# Tuning a nanobody against HxlR

The target was HxlR, a helix-turn-helix transcriptional activator from Bacteroidota, and the binder was a 116-residue nanobody.

Target sequence: MRKESSANLENETILRDYCQAMKTLQLFSGRWKISILFAIYSSVKTYTELKSLLPNVSDRMLAKQLNELITDRLLEKEKTKTTSSYRLTSRGRNICKLLELLRTFEDEKS

Starting nanobody: EVQLQASGGGLVQAGGSLRLSCAASRSISGIRASGWYRQAPGKQRELVASIAELGTIIYPDSVKGRFAISRDNAENTVYLQMNSLKPEDTAVYYCNTVTEGQREFWGQGTQVTVSS

Folding the sequences together gives this model.
């Protein structure tokens, strides 16, 4: 059984309730979501392309992450003749720009 | 119109290195990301490396530590340094660039063949 400390749960609740920026951060706080977003940021991707990039994620988990990103309006699924493709919305592209800025904040040498 | 030219492929022995270049015919405004992809016979195209506007880089595990993407904005060129090459790296390599306006530019492929 997985342990969850009560301090971790309280900290997450407090941040979510009092910080408007925290609502934005929660859009990509799930497992694998940042990787999925940046993979699609460089090109539209099919499900199979995303699966090959993330070999340790199960089909069930990848589908769950993709559905959550679509529900949050960060991705669109486009069905074509034979395949489904995933592209970023304008909202999803803006999130990727914010994520890039966050990375550069941690970059001590740049 | 912008054209991307991929070059630097060839035949190399396992353990060797190659440097691929992807040159744009003129500068591209509003670059969102550039990347390298590869496709071997009978396989799907896969991402090999990408670099976003502010330098965020992604590699799949299969090439991490062996391949390095870089960008030279003054020469409008994106590079892929490939080290410790394996026969499994044999493929046609393609480059792309995606802009803020969601335009995608793709280069012609360059063949990389790694012999054992």
């Amino acid at each position: 059984m997985r342990k969850e400390s009560s301090a971790n749960l309280e900290n997450e609740t407090i941040l979510r309730d009092y910080c408007q920026a925290m609502k934005t951060l929660q859009l990509f706080s799930g497992r694998w979501k940042i990787s999925i977003l940046f993979a699609i940021y460089s090109s539209v991707k099919t499900y199979t392309e995303l699966k090959s990039l993330l070999p340790n994620v199960s089909d069930r988990m990848l589908a769950k992450q993709l559905n959550e990103l679509i529900t949050d309006r960060l991705l669109e699924k486009e069905k074509t003749k034979t395949t489904s493709s995933y592209r970023l919305t304008s909202r999803g592209r803006n999130i990727c720009k914010l994520l890039e800025l966050l990375r550069t904040f941690e970059d001590e040498k740049s | 119109e912008v054209q991307l030219q991929a070059s630097g492929g060839g035949l190399v022995q396992a353990g060797g290195s190659l440097r691929l270049s992807c040159a744009a015919s003129r500068s591209i405004s509003g670059i969102r990301a550039s990347g390298w992809y590869r496709q071997a016979p009978g396989k799907q195209r896969e991402l090999v490396a990408s670099i976003a506007e502010l330098g965020t880089i992604i590699y799949p595990d299969s090439v991490k530590g062996r391949f390095a993407i870089s960008r030279d904005n003054a020469e409008n060129t994106v590079y892929l340094q490939m080290n410790s090459l394996k026969p499994e790296d044999t493929a046609v390599y393609y480059c792309n660039t995606v802009t803020e306006g969601q335009r995608e530019f793709w280069g012609q492929g360059t063949q990389v063949t790694v012999s054992s």

Residues are numbered sequentially along each chain, not by an antibody scheme. The structures, and every judgment of whether a change helped, hurt or preserved binding, came from computation rather than measurement.

The starting nanobody laid its CDR2 loop against the target's helical residues Phe38, Tyr41, Glu100, Leu101, Arg103 and Thr104. CDR1 touched target Tyr41, Ser42 and Arg93, while CDR3 reached Ser42, Arg93 and Lys97. The framework joined in, with binder Arg45 forming a salt bridge to target Glu49. Each mutant was compared with its parent, the best design up to that point.

## 1. Ala52→Gly

With Ala52→Gly, predicted affinity fell sharply. This CDR2 alanine had packed against target Tyr41 and Glu100, and without its methyl group no reliable complex emerged. Glycine may have left a gap or made the loop too flexible.

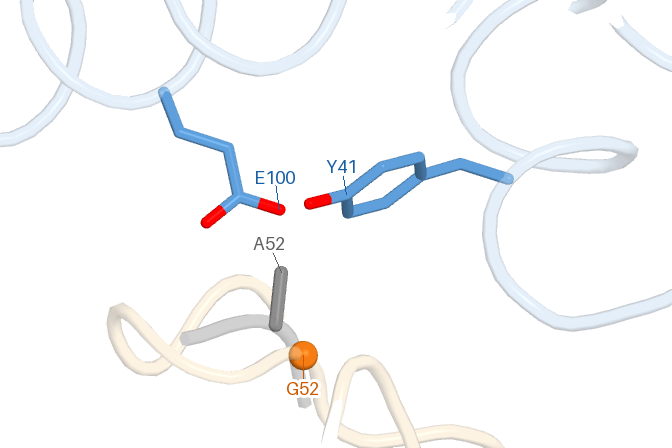
Ala52→Gly near target Tyr41 and Glu100, with the old side chain in gray, the new in orange and target residues in blue. Each close-up shows one of several predicted models, with close polar atoms joined by dashes; the text goes by what most predictions agree on, which may be fewer bonds.

## 2. Tyr59→Arg

The outcome of Tyr59→Arg was a predicted gain in binding. In CDR2, the tyrosine had made no consistent target contact, and the arginine only grazed target Leu53. Elsewhere, binder Ile58 gained packing against Leu53 and binder Glu104 against target Ser43, so the benefit may have been indirect. This mutant became the parent.

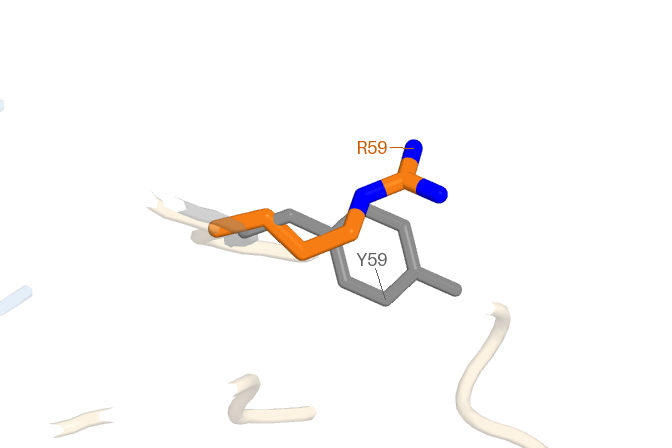
Tyr59→Arg, with no target residue near enough to draw.

## 3. Ala52→Gly

On the Arg59 parent, Ala52→Gly probably lowered affinity a great deal, according to the model. The alanine had rested on target Tyr41, and removing its side chain again left the docking uncertain.

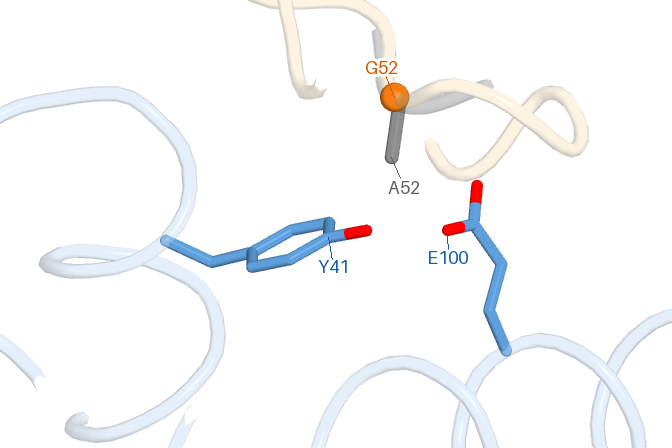
Ala52→Gly beside target Tyr41 and Glu100.

## 4. Ala52→Tyr

Ala52→Tyr gave a binder predicted to be far looser than the parent. No convincing pose was found, which suggests that an aromatic ring was too bulky for the space beside target Tyr41.

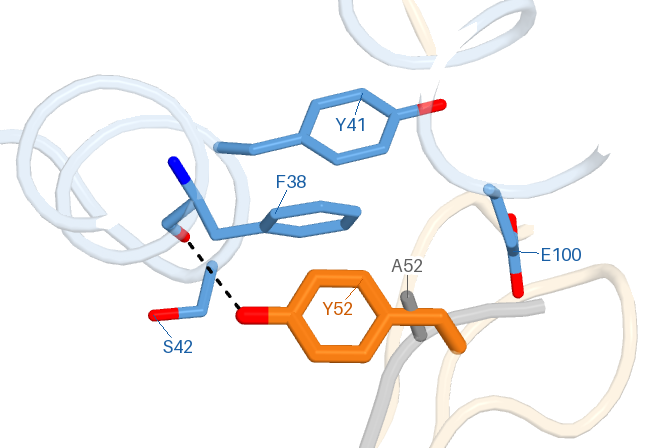
Ala52→Tyr with target Phe38, Tyr41, Ser42 and Glu100.

## 5. Leu54→Ala

Under Leu54→Ala, the modelled interface became much weaker. The CDR2 leucine had packed against target Glu100, Leu101 and Thr104, while its backbone hydrogen-bonded to Glu100 and Arg103. Alanine has the same backbone groups, yet the mutant could not be placed reliably, pointing to the lost hydrophobic packing.

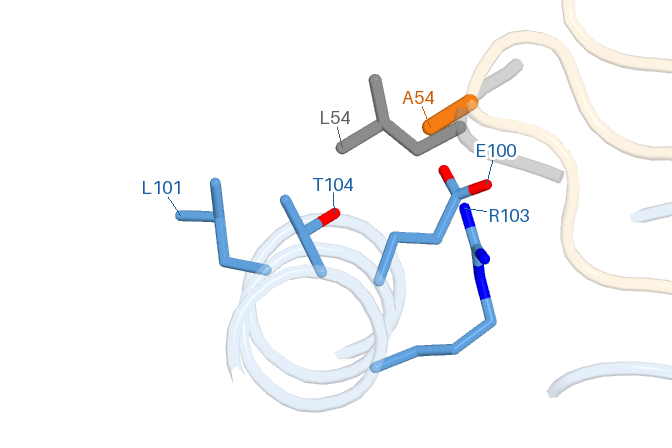
Leu54→Ala with target Glu100, Leu101, Arg103 and Thr104.

## 6. Gly55→Gln and Asn96→Tyr

Following Gly55→Gln and Asn96→Tyr, computed affinity decreased steeply. The backbone of Gly55 in CDR2 had hydrogen-bonded to target Glu100, and Asn96 in CDR3 to the backbone of target Ser42. No dependable pose remained. Either larger side chain could have crowded the interface, but their effects could not be separated.

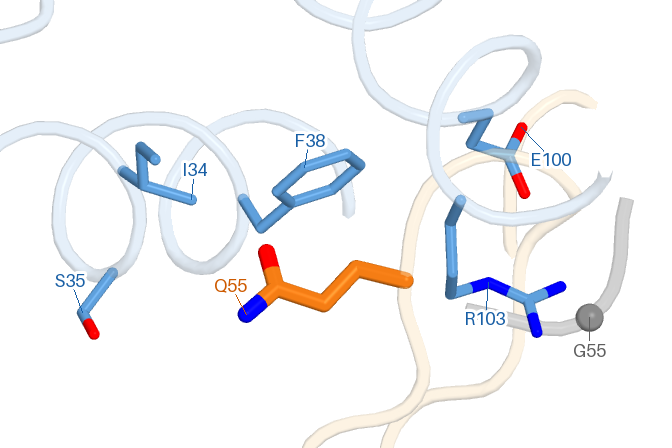
Gly55→Gln, laid onto the parent's pose, with target Ile34, Ser35, Phe38, Glu100 and Arg103.

## 7. Glu53→Asn

With Glu53→Asn, predicted affinity stayed about where it was. The CDR2 glutamate had only brushed target Glu100, while the asparagine hydrogen-bonded to it through its own backbone. That bond needs no particular side chain, which may explain the tolerance. The parent kept Glu53.

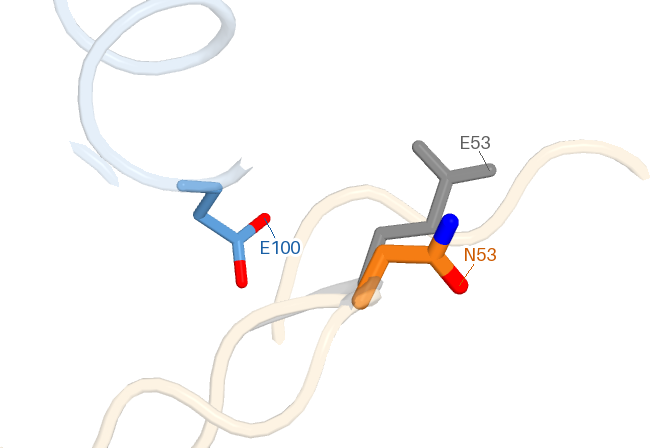
Glu53→Asn beside target Glu100.

## 8. Ala52→Gln

The outcome of Ala52→Gln was a predicted loss of binding. Glutamine kept the packing on target Tyr41 and added both packing on Phe38 and a hydrogen bond to its backbone. However, binder Thr56 lost its own contact with Phe38, and binder Asn96 lost its bond to target Ser42. The longer side chain apparently gained contacts by unsettling others.

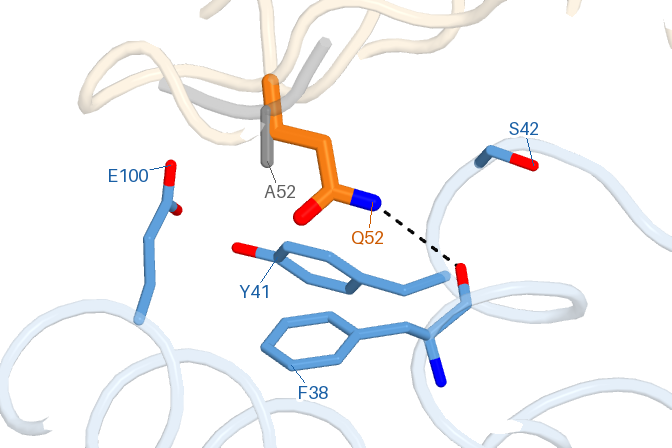
Ala52→Gln with target Phe38, Tyr41, Ser42 and Glu100.

## 9. Ala52→Pro

According to the model, Ala52→Pro probably cut affinity severely. Alanine's fit against target Tyr41 gave way to an unresolved binding mode. Proline is compact, but it restricts the backbone and lacks an amide hydrogen, so it may have distorted CDR2.

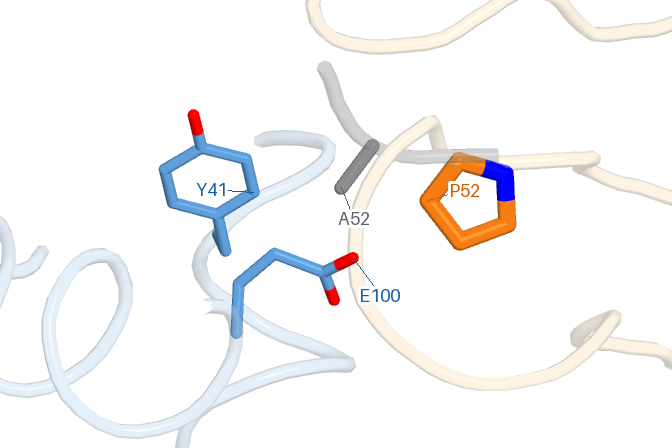
Ala52→Pro near target Tyr41 and Glu100.

## 10. Ser50→Arg

Ser50→Arg left the binder much looser than the parent in the prediction. This CDR2 serine had only lightly touched target Ser42, but the mutant had no trustworthy pose. There was perhaps too little room for a long, charged side chain.

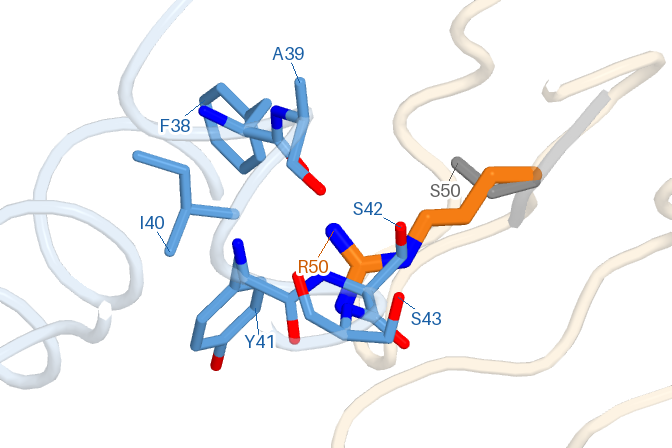
Ser50→Arg, laid onto the parent's pose, with target Phe38, Ala39, Ile40, Tyr41, Ser42 and Ser43.

## 11. Glu104→Ser

Under Glu104→Ser, the computed interface became weaker. The CDR3 glutamate had packed on Ser43 and hydrogen-bonded to the backbone of Val44, both in a target loop. Serine, presumably too short, made no lasting contact. Binder Tyr37 also lost its packing on target Lys45, Ile58 its packing on Leu53, and Asn96 its bond to Ser42.

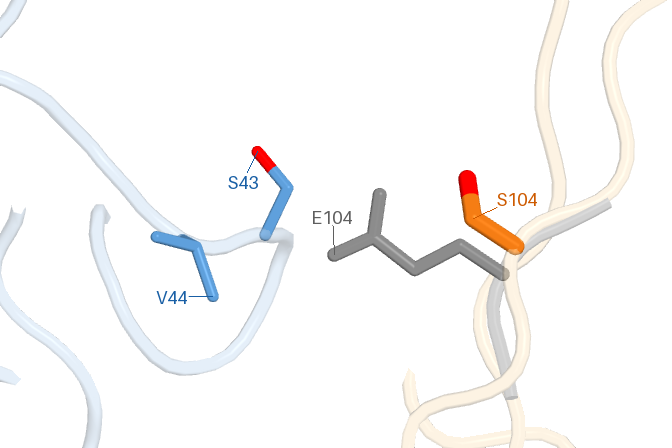
Glu104→Ser beside target Ser43 and Val44.

## 12. Ser50→Glu

Following Ser50→Glu, predicted affinity decreased greatly. Serine's light touch on target Ser42 again gave way to uncertain docking. Since both charge signs fared badly, the likely problem was bulk or burying any charge here.

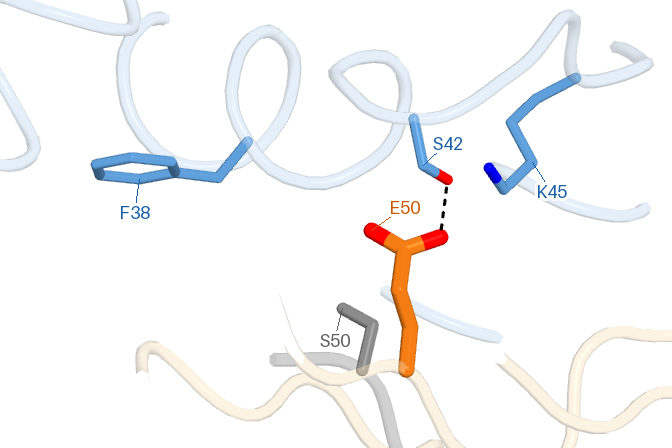
Ser50→Glu with target Phe38, Ser42 and Lys45.

## 13. Leu54→Trp and Glu100→Phe

With Leu54→Trp and Glu100→Phe, modelled affinity fell a long way, and no credible complex formed. Tryptophan may have overfilled the leucine's site against target Glu100, Leu101 and Thr104. In CDR3, phenylalanine could not keep the salt bridge from the binder's own Glu100 to target Lys97. Either change, or both, could have been responsible.

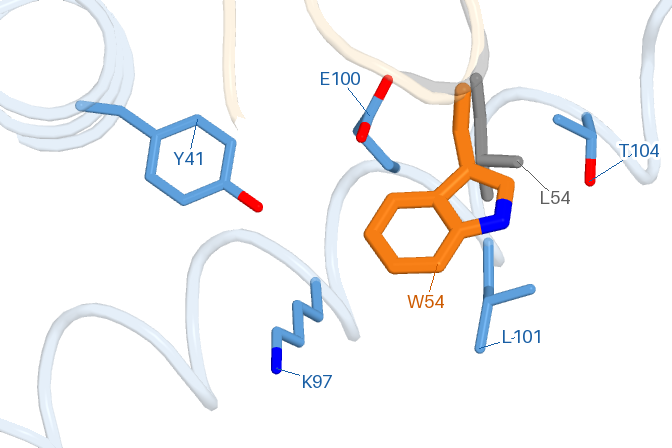
Leu54→Trp, laid onto the parent's pose, with target Tyr41, Lys97, Glu100, Leu101 and Thr104.

## 14. Ala52→Ser and Thr56→Ser

The outcome of Ala52→Ser with Thr56→Ser was a large predicted loss of binding, with no well-defined pose. Ala52 had packed on target Tyr41. Thr56, also in CDR2, had packed on target Phe38, Glu100 and Arg103 and hydrogen-bonded to the latter two. One change added a hydroxyl and the other removed a methyl, both plausibly harming packing, but neither was tested alone.

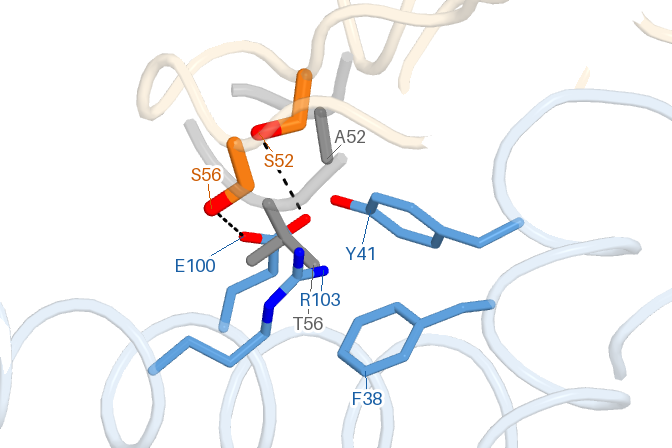
Ala52→Ser and Thr56→Ser with target Phe38, Tyr41, Glu100 and Arg103.

## 15. Arg32→Tyr

By the model's estimate, Arg32→Tyr probably boosted affinity. The CDR1 arginine had hydrogen-bonded to the backbone of target Tyr41 and packed on Tyr41 and Arg93, bringing two positive charges close together. Tyrosine lost the bond but kept the packing, and likely relieved the repulsion.

In the framework, Tyr37 traded its contacts with target Ser42 and Lys45 for packing on Ser43 and a bond to its backbone, while Leu47 gained packing on target Val44. This mutant became the parent.

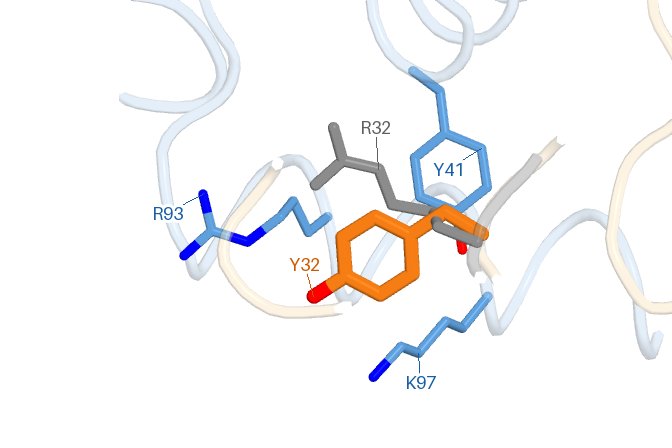
Arg32→Tyr with target Tyr41, Arg93 and Lys97.

## 16. Ala52→Gly

On the Tyr32 parent, Ala52→Gly yielded a binder expected to be far looser. Alanine had packed on target Tyr41 and Glu100, and the glycine mutant again lacked a reliable pose. The changes elsewhere had evidently not made that methyl dispensable.

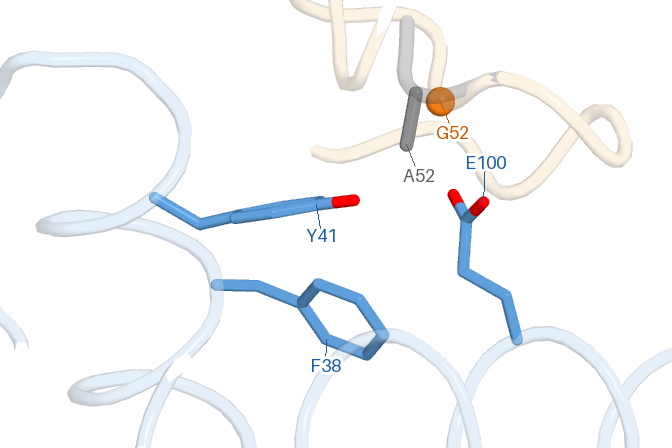
Ala52→Gly with target Phe38, Tyr41 and Glu100.

## 17. Tyr32→Gln and Gly101→Asp

Under Tyr32→Gln and Gly101→Asp, the predicted interface became stronger. Glutamine gave up the packing on target Arg93 but stayed against Tyr41 and restored the hydrogen bond to its backbone, without arginine's charge. Position 101 in CDR3 made no persistent target contact as either residue.

Elsewhere, binder Glu53 no longer sat close to the like-charged target Glu100, and binder Val98 lost its packing on target Ser42. Neither change could be credited alone, and both were carried forward.

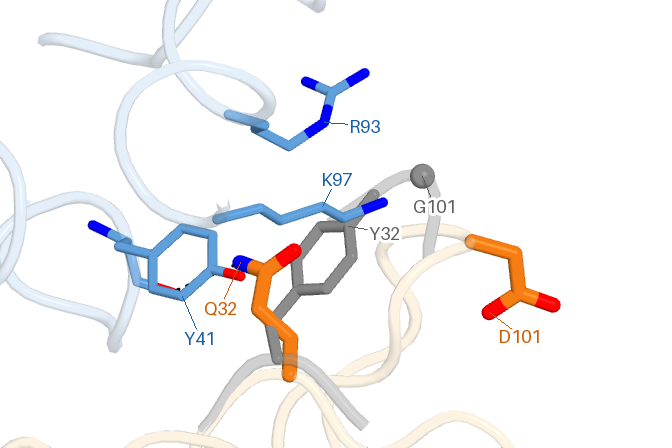
Tyr32→Gln and Gly101→Asp with target Tyr41, Arg93 and Lys97.

## The resulting design

Mutant 17 was the best overall, differing from the start by Arg32→Gln, Tyr59→Arg and Gly101→Asp. Its interface was modelled with confidence, and its predicted binding was far better than the starting design's.

Final sequence: EVQLQASGGGLVQAGGSLRLSCAASRSISGIQASGWYRQAPGKQRELVASIAELGTIIRPDSVKGRFAISRDNAENTVYLQMNSLKPEDTAVYYCNTVTEDQREFWGQGTQVTVSS

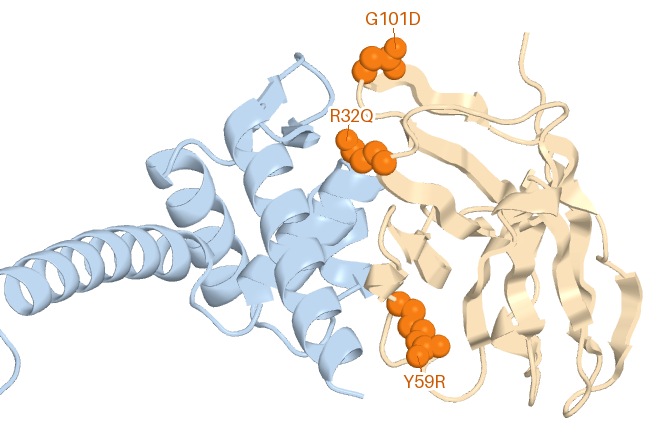
The whole final complex, with the target in pale blue, the binder in pale orange and the side chains that differ from the start as orange spheres.

## What this target wants

The predictions favored a closely fitted CDR2: alanine at 52 against target Tyr41, leucine at 54 against Glu100, Leu101 and Thr104, and a small serine at 50 beside Ser42. Binder Gly55 and Thr56 also hydrogen-bonded to target Glu100 and look worth keeping, although they were changed only alongside other positions. Position 53 accepted asparagine.

Around that core, the models favored an uncharged residue at binder position 32, near target Tyr41 and Arg93, and glutamate at 104, which ended up in a salt bridge with target Lys45. Arg59 was preferred to tyrosine despite little direct contact, while Asp101's own contribution remained unknown.

The predictions argued against shrinking Leu54 or Glu104, placing large charged residues at 50, or bringing a positive charge close to target Arg93. Above all, they favored leaving Ala52 alone, since smaller, larger and more rigid replacements all weakened modelled binding.